Changing a minibinder against an SCP2 domain

The target was an SCP2 domain-containing protein from Chloroflexota, and the sequence used may be just one domain of it.

Target sequence: MAIFNSADHLYSILHLVFEEVRAVPEQIETFTHSNLVIRIRTLEPEAEILLDGRQPPLEVFYGERPGKANLEITLPANLLHAIWLGEERASNAFFSGKIKTKGNFTKAMQLMDLFRECERVYPQIAAKQNLV

The starting design was a helical minibinder of 81 residues: QSLREFLREVAEDADDRGDDLYVIASLSVYARRVARESGEEPEEFGEEEEEELDEEEEEEYERLLRRAERLVAAYERRRAQ

Here is the predicted structure of the unmutated complex.
């Protein structure tokens, strides 16, 4: 059963997440100084965001956007939800073939602080938005 | 046992709480080396651009590879008990 009704629904939730994350810029300095541009693409619903780590403050673009990304990640939207709730380990999902990636893995460590902050804020946002 | 299934078990066994990206990056580098040595291209672990790595990127690659080797060794030790 799909957690998100539409791409626009997903974008509204992601906006809440990234607004909280960017409000504490010192917690994501590794990413915003990484010089990485990251594309995350979901399935069911199909959606796309671009995370700009070339300079603070964090900028996030919602919707299809042309251009090159250093790393592209594709996964079901329900899986993203489960990972950010701590109900699924990203490593298990990746090696089970549920996540597709393209790009340079040697720099993946520079995403850790951003994704950690997403995992920190998401559960209470999801609860307030009646996704849990 | 396929490489994917092996690495899934190694990842599940890993004791790095909260560092799933580190586990993914490490074991992906390991997987690509194993595939390259066997003459296969494992599309299952993502696509990688063929670009020359600078010195910093090469050092990170080596750190990730060493990390993966430690994870594999620890898994194999526990399995042998």
């Amino acid at each position: 059963m799909a957690i998100f009704n539409s791409a626009d629904h997903l974008y509204s939730i992601l906006h809440l997440v990234f607004e909280e994350v960017r409000a504490v810029p010192e917690q994501i300095e590794t990413f915003t100084h990484s010089n990485l541009v990251i594309r995350i693409r979901t399935l069911e619903p199909e959606a796309e965001i671009l995370l700009d780590g070339r300079q603070p403050p964090l900028e996030v673009f919602y919707g299809e956007r042309p251009g090159k990304a250093n790393l592209e990640i594709t996964l079901p939207a329900n899986l993203l939800h489960a990972i950010w709730l701590g109900e699924e380990r990203a490593s298990n999902a990746f090696f089970s073939g549920k996540i597709k990636t393209k790009g340079n893995f040697t720099k993946a460590m520079q995403l850790m602080d951003l994704f950690r902050e997403c995992e920190r804020v998401y559960p209470q946002i999801a609860a307030k938005q009646n996704l849990v | 046992q396929s490489l994917r299934e092996f690495l899934r078990e190694v990842a599940e066994d890993a004791d790095d709480r909260g560092d799933d990206l580190y586990v993914i990056a490490s074991l992906s580098v390991y997987a690509r080396r194993v595939a390259r040595e066997s003459g296969e291209e494992p599309e299952e672990f993502g696509e990688e651009e063929e670009e020359e790595l600078d010195e910093e990127e090469e050092e990170e690659y080596e750190r990730l590879l060493r990390r993966a080797e430690r994870l594999v060794a620890a898994y194999e030790r526990r399995r042998a008990q």

The site was a mostly helical surface of the target, running from Arg89 to Arg116. It offered nonpolar side chains, including Phe94, Phe95, Phe105, Met109 and Met112, several charged residues, and a short strand from Thr101 to Gly103. The binder approached it with three helices and their connecting loops.

Every structure here, and every gain, loss or tie, was computed rather than measured. Each design was made from the current lead, the best so far, and compared with it.

1. The E48D variant was predicted to engage the target as strongly as the current lead, which was still the starting design. The binder's Glu48, in a loop, had only grazed target Gly103, and the shorter Asp made no lasting contact. Next door, binder Glu47 lost its backbone hydrogen bonds to target Thr101 and Gly103, at no evident cost. The change was not kept.

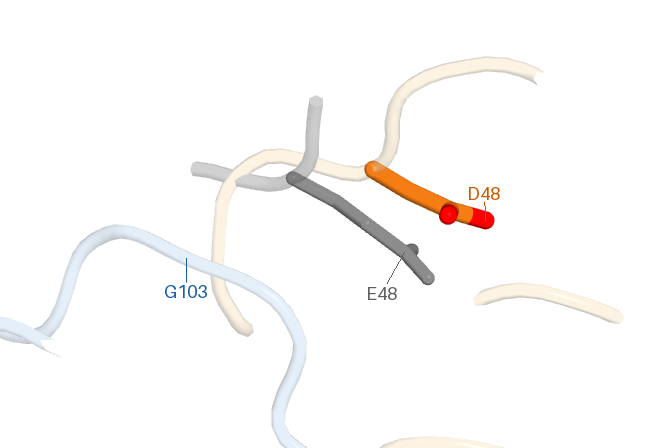
E48D near target Gly103, with the old side chain in gray, the new one in orange and the target's residues in blue. Dashes in these pictures mark polar contacts in a single prediction; the text follows the consensus of the predictions, so the two can differ.

2. With R8K, the binder's predicted grip on the target was about the same. Arg8, on the binder's first helix, had rested against target Phe95 and Ser96. Lys kept only the Phe95 contact, while binder Leu64 reached target Met109. Both side chains carry their charge on a hydrocarbon stem, which probably served equally well against the aromatic ring. Arg8 stayed.

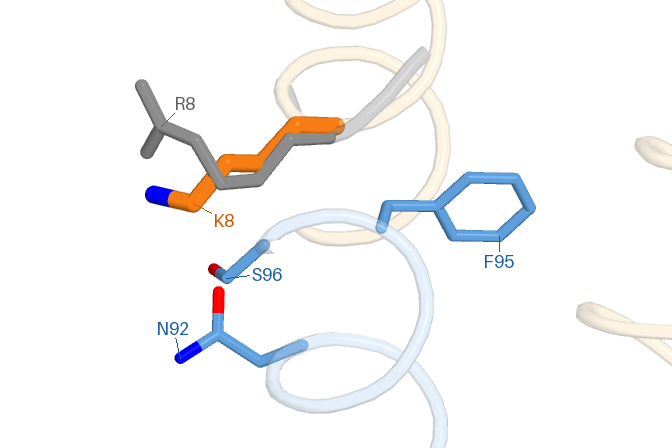
R8K beside target Asn92, Phe95 and Ser96.

3. For L21S, the prediction was much looser binding. Leu21, on the binder's second helix, had nestled against target Leu111, Met112 and Phe115. With Ser there, the binder could not be placed reliably, so no new contacts could be read. A small polar side chain presumably could not cover this oily patch as leucine had. The change was discarded.

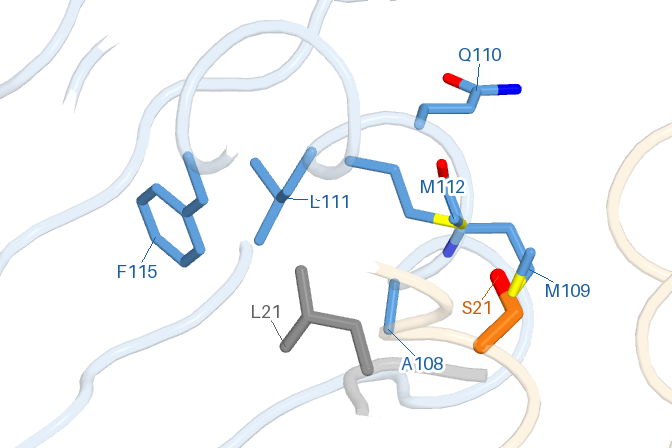
L21S laid onto the earlier design's pose, with target residues including Leu111, Met112 and Phe115.

4. The D20E variant was expected to engage the target about as strongly as the current lead. Asp20, at the start of the binder's second helix, had formed a salt bridge with target Arg89, hydrogen-bonded to the backbone of Ala90 and touched Ser91. Glu preserved those bonds and added hydrogen bonds to target Ser91. Farther off, binder Ala25 met target Met109, but binder Glu57 and Tyr61 let go of target Lys107 and Thr106. Either length of acid seemed to suit this polar spot, and Asp20 remained.

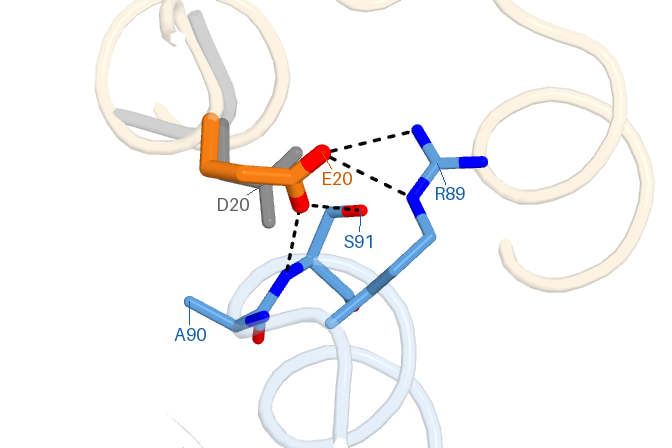
D20E beside target Arg89, Ala90 and Ser91.

5. With D20Y, the modelled grip was far worse. No trustworthy placement of the binder emerged, leaving the contacts of its Tyr20 unknown. Tyrosine is bulky and uncharged, so it probably could neither fit where Asp and Glu had nor reproduce their bonds with target Arg89 and the Ala90 backbone. The current lead stood.

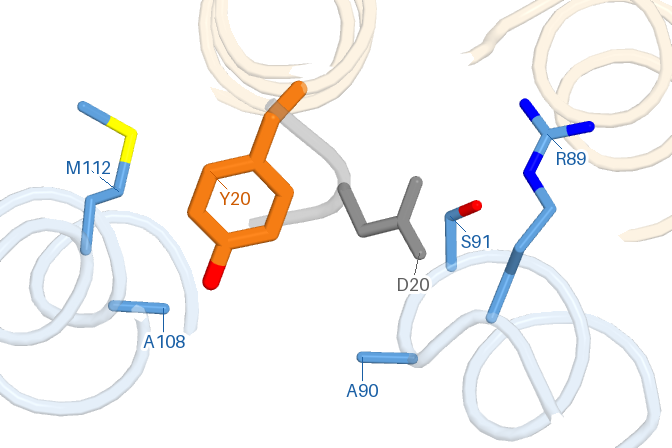
D20Y with nearby target residues, including Arg89, Ala90 and Ser91.

6. Turning to L27I with E57D, the binder was predicted to bind more loosely. On its second helix, Ile27 lay against target Phe95 just as Leu27 had. On its third, Asp57 retained the salt bridge to target Lys107 but lost the packing that the longer Glu had supplied. Either that shorter reach or the different branching of Ile could have been responsible. Neither change was adopted.

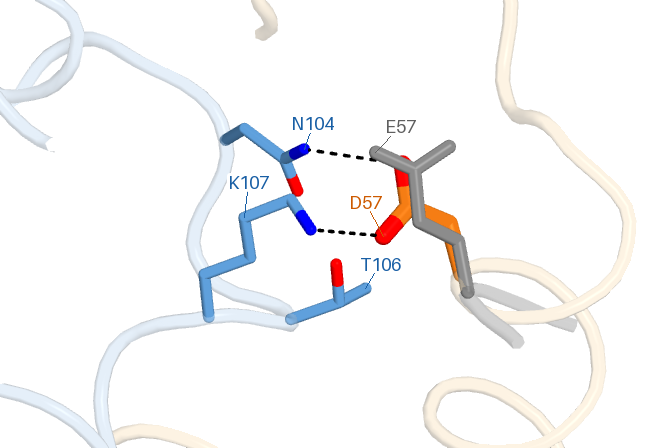
E57D near target Asn104, Thr106 and Lys107.

7. The variant combining A11S and L27I engaged the target far less strongly than the current lead, according to the prediction. Binder positions 11, on the first helix, and 27 both touched target Phe95 before and after. Ser11 also gained hydrogen bonds to target Arg89 and Ser91, and binder Asp20 settled against Arg89. These additions did not explain the drop, and a new hydrogen bond may only replace one made with water. Both designs containing L27I had fared poorly, which made it a suspect, but it was never tried alone. The pair was dropped.

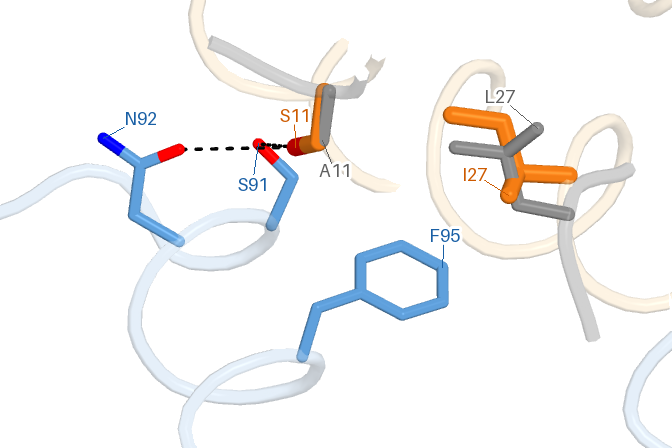
A11S and L27I around target Ser91, Asn92 and Phe95.

8. With D20I and F45Y, the computed grip was much worse. The binder's Ile20 merely leaned on target Ser91, without the bonds that Asp had made to Arg89 and Ala90. Tyr45, in a binder loop, still met target Phe95 as Phe had. Binder Leu21 also slipped off target Leu111, while binder Leu64 gained target Met109. Losing the acid was a plausible cause, given D20Y, though the added hydroxyl at position 45 could also have mattered. Both changes were set aside.

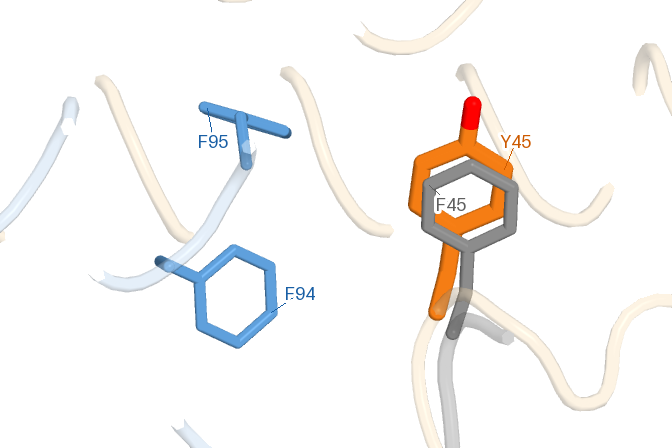
F45Y beside target Phe94 and Phe95.

9. In the case of L21A, binding was predicted to be looser. Where the binder's Leu21 had covered target Leu111, Met112 and Phe115, Ala only brushed Met109 and Met112. Among other shifts, binder Asp19 lost its contact with target Met112. Alanine was less damaging than serine, perhaps because it is nonpolar and favors a helix, but it appeared too small for the patch. Leu21 was retained.

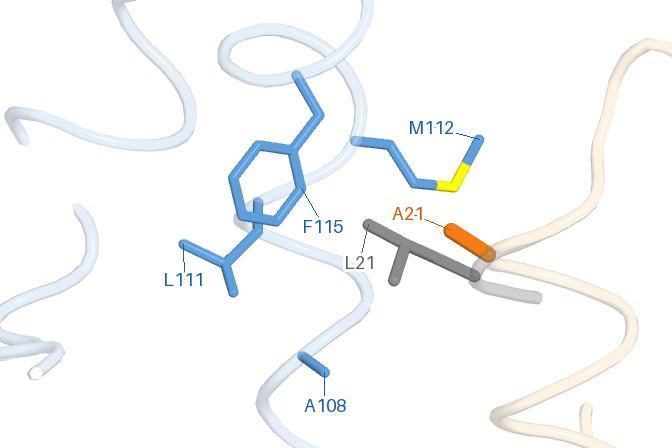
L21A facing target Ala108, Leu111, Met112 and Phe115.

10. The E60L variant was modelled as engaging the target as strongly as the current lead did. Glu60, on the binder's third helix, had skimmed target Thr106 and Met109, whereas Leu sat firmly against Thr106. Binder Phe45 also reached target Phe94, but binder Glu47 lost its backbone bond to target Thr101, and binder Glu57 stopped packing on target Lys107. Nonpolar contact here brought no net benefit, and Glu60 stayed.

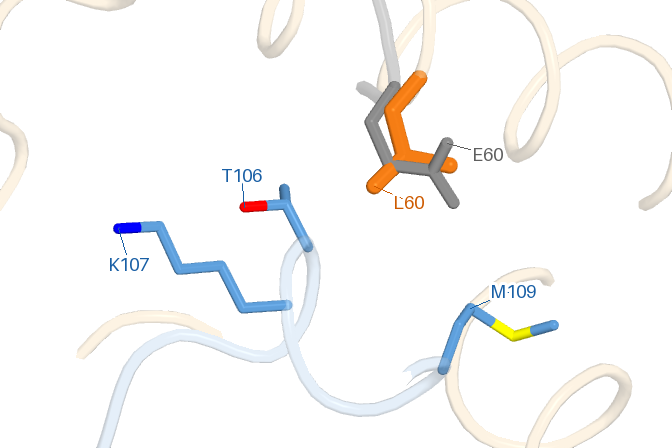
E60L near target Thr106, Lys107 and Met109.

11. With D19S, the expected grip was about unchanged. Asp19, in the loop before the binder's second helix, had touched target Met112 and formed a salt bridge with Arg116. Ser gave up the bridge and scarcely reached Met112. The bridge thus seemed dispensable, as is common for ion pairs exposed to water. The change was not carried forward.

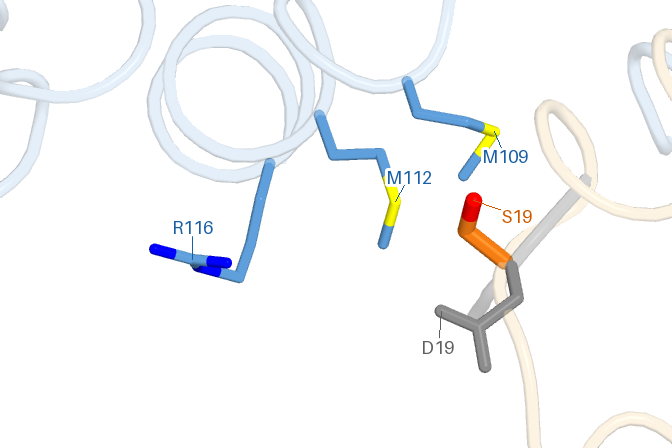
D19S near target Met109, Met112 and Arg116.

12. As for I24L, the binder was predicted to bind the target more tightly. Leu24, on its second helix, touched the same target residues as Ile had: Ala90, Ser91 and Phe94. Around it, binder Asp20 gained packing on target Arg89 and a hydrogen bond to the Ser91 backbone, and binder Ser28 met target Phe94. Binder Ala11, Asp19 and Leu21 lost contact with target Phe95, Met112 and Leu111, respectively. Leucine branches farther from the backbone than isoleucine, which may have let the helix seat better. This design became the current lead.

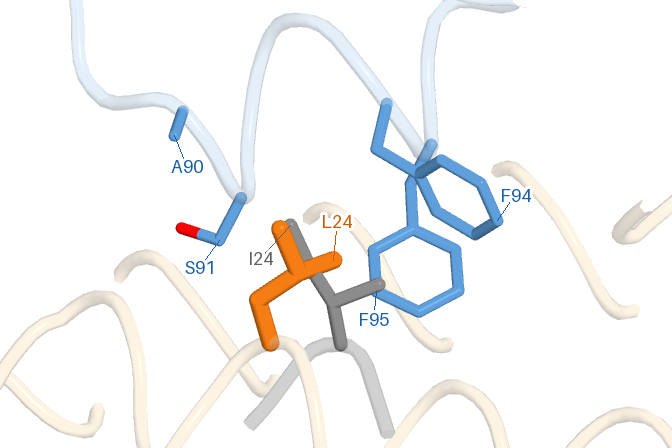
I24L against target Ala90, Ser91, Phe94 and Phe95.

13. The E41P variant was predicted to engage the target as strongly as the current lead, which now carried Leu24. Neither Glu nor Pro at this binder loop position made a lasting contact, although binder Glu57 gained a hydrogen bond to target Asn104. Proline restricts the backbone, and this loop apparently accommodated it without benefit. Glu41 remained.

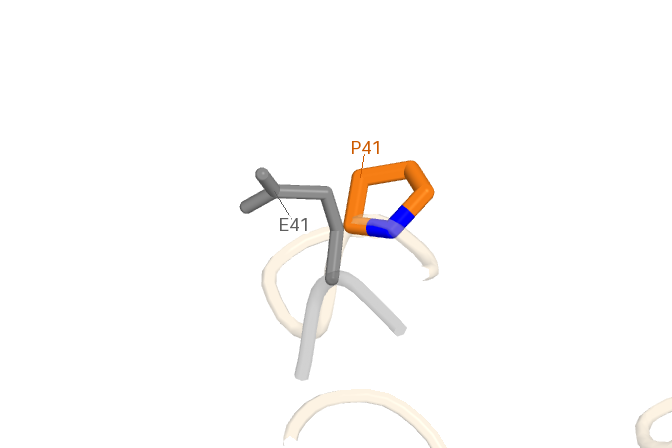
E41P, with no target residue close enough to be drawn.

14. With R4L and G46E, the predicted grip was far worse. Arg4, on the binder's first helix, had hydrogen-bonded to the backbone of target Phe94 and lain against Phe95, a ring that Leu hardly reached. The binder's loop residue Gly46 had lightly touched target Thr101 and Phe105, but Glu held no contact. The whole binder shifted, its Leu24 leaving target Ala90, and its Ser28 and Phe45 leaving target Phe94. The lost arginine bond, a side chain crowding the loop, or both might have displaced it. Neither change was kept.

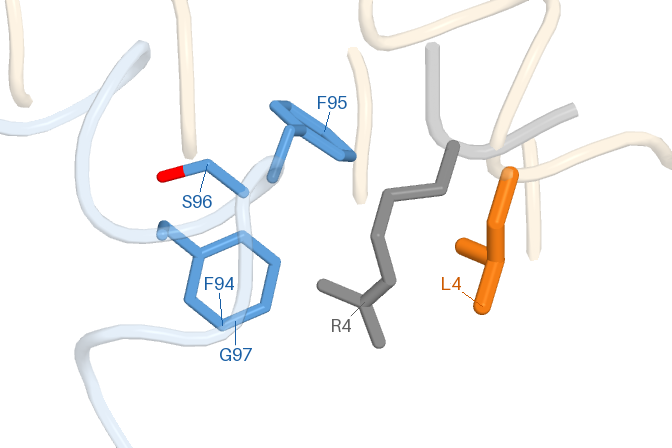
R4L near target Phe94, Phe95, Ser96 and Gly97.

15. For E48D, now made in the binder carrying Leu24, the prediction was looser binding. Both Glu and Asp at this loop position only grazed target Gly103, so the contacts offered no explanation. The same change had been neutral in the starting design, a reminder that an outcome may not transfer between backgrounds. Glu48 stayed.

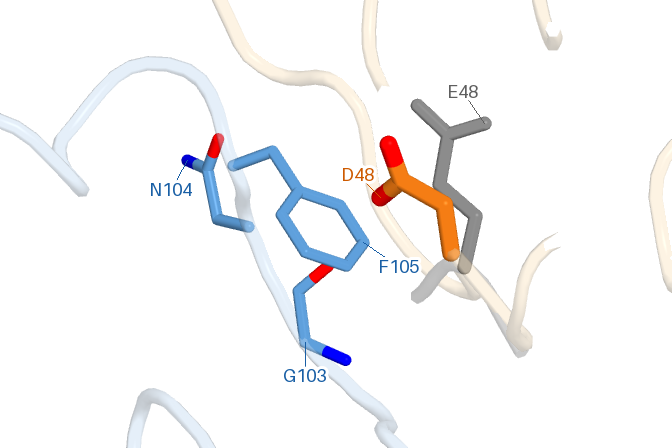
E48D near target Gly103, Asn104 and Phe105.

16. The V29N variant was computed to engage the target much less strongly than the current lead. Val29, on the binder's second helix, had made only glancing contact with target Thr106. Asn hydrogen-bonded to that residue, and binder Arg32 gained a hydrogen bond to the backbone of target Gly103. The added bonds did not account for the loss. Possibly valine had supported the binder's own packing, or the polar amide was costly to withdraw from water. The change was discarded.

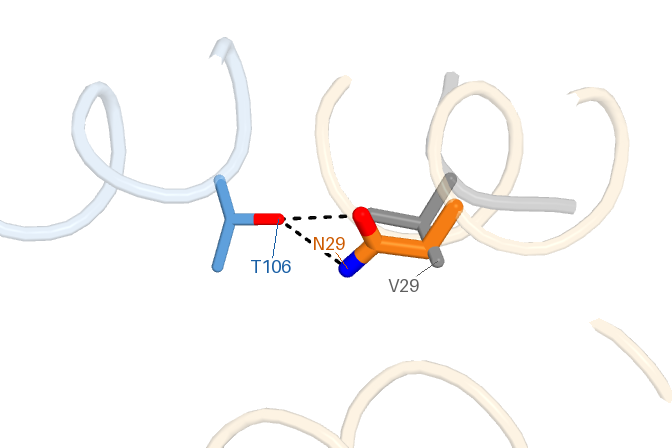
V29N beside target Thr106.

17. With D19L and L21N, the modelled grip was much worse. The binder's Leu19 lost the salt bridge to target Arg116, and its Asn21 left target Met112, barely reaching Arg116. Binder Asp20 also lost its hold on target Arg89 and the Ala90 backbone, despite new contacts from the binder's first helix to target Phe95 and Ser96. The earlier single changes made the loss of Leu21 the likelier cause, but leucine at position 19 was never tested alone. The current lead stood.

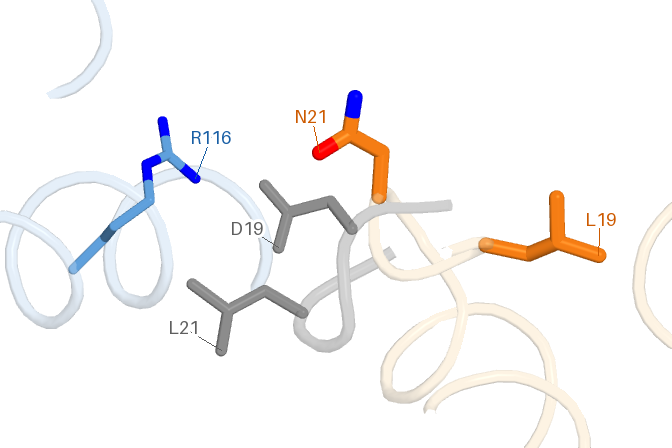
L21N and D19L near target Arg116, with the old binder laid onto the new pose.

18. Turning to D15A with S38R, binding was predicted to be tighter. In the loop after the binder's first helix, Asp15 had made no stable contact, whereas Ala tucked against target Arg89. Position 38, on the binder's second helix, stayed clear of the target as either Ser or Arg. Binder Glu57 gained a hydrogen bond to target Asn104, while binder Ala11 lost its hydrogen bond, and Asp20 its salt bridge, to target Arg89. The methyl group of Ala15 may have suited the arginine's hydrocarbon stem, but Arg38 could have helped through the binder's fold or overall charge. Both changes entered the current lead.

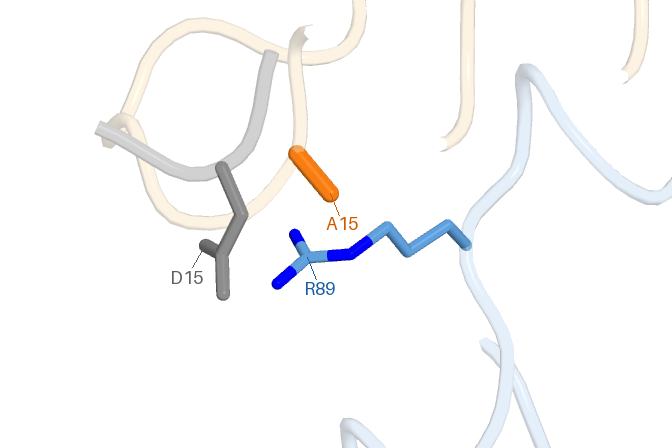
D15A beside target Arg89.

19. The variant with L24I and G46D was predicted to engage the target far less strongly than the current lead. The binder's Ile24 still touched target Ala90, Ser91 and Phe94, and added Phe105. Its Asp46 lost the light contacts that Gly had made with target Phe94, Thr101 and Phe105. Binder Asp16 lost a salt bridge to target Arg89, and binder Ser28 and Arg32 came away from target Phe94 and Phe105. Reversing the favorable I24L probably contributed, and an acid replacing Gly46 had again accompanied a large drop, but their shares could not be separated. Neither was kept.

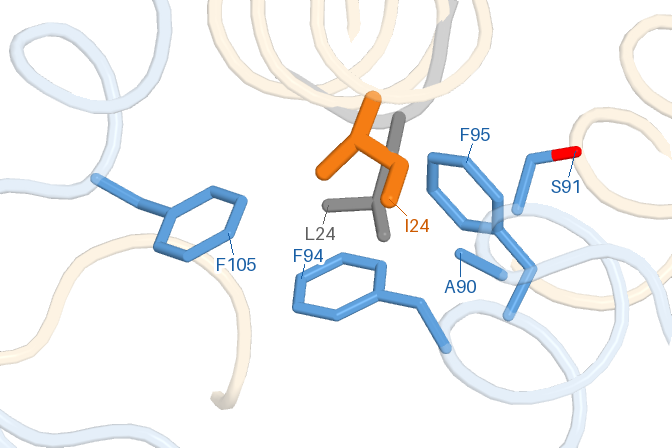
L24I against target Ala90, Ser91, Phe94, Phe95 and Phe105.

The best design overall was design 18, which carried D15A, I24L and S38R. It was predicted to bind far better than the starting design, with a confidently modelled interface.

Final sequence: QSLREFLREVAEDAADRGDDLYVLASLSVYARRVARERGEEPEEFGEEEEEELDEEEEEEYERLLRRAERLVAAYERRRAQ

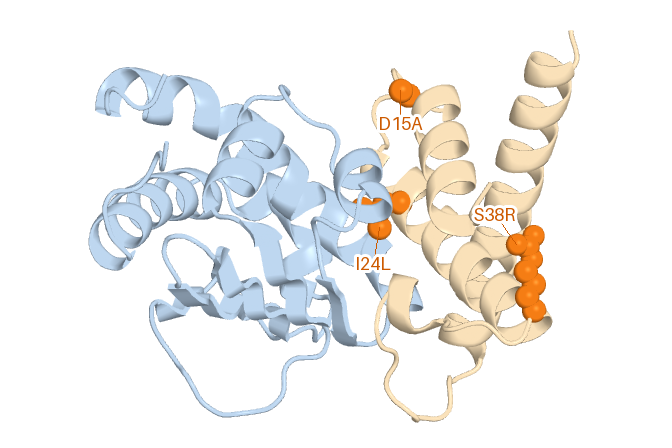
The final complex, with the target in pale blue, the binder in pale orange and the side chains that differ from the start as orange spheres.

The predictions favored a binder anchored by the start of its second helix. Position 21 needed a large nonpolar side chain, leucine, against target Met112 and Phe115. Position 24 preferred leucine to isoleucine against target Ala90, Ser91 and Phe94. Position 20 did well with Asp or Glu, perhaps chiefly for hydrogen bonds to the target backbone, since the best design lacked its salt bridge to Arg89. That target arginine was instead paired with binder Asp16 and packed against Ala15, whose benefit was seen only together with Arg38.

Around this anchor, the favored design surrounded target Phe95 with binder Arg4, Leu7, Arg8, Ala11, Leu27 and Phe45. It also paired the backbone of binder Glu47 with the target's strand, and binder Glu57 with target Lys107. Binder positions 8, 19, 41 and 60 tolerated the single changes tried.

The predictions argued against small or polar residues at binder position 21, tyrosine and probably other nonpolar residues at 20, Asn at 29, and Asp at 48 once Leu24 was present. Replacing binder Arg4, Ala11, Leu27 or Gly46 also looked risky, though only as part of paired changes. Throughout, they favored well-fitted nonpolar side chains over simply adding hydrogen bonds.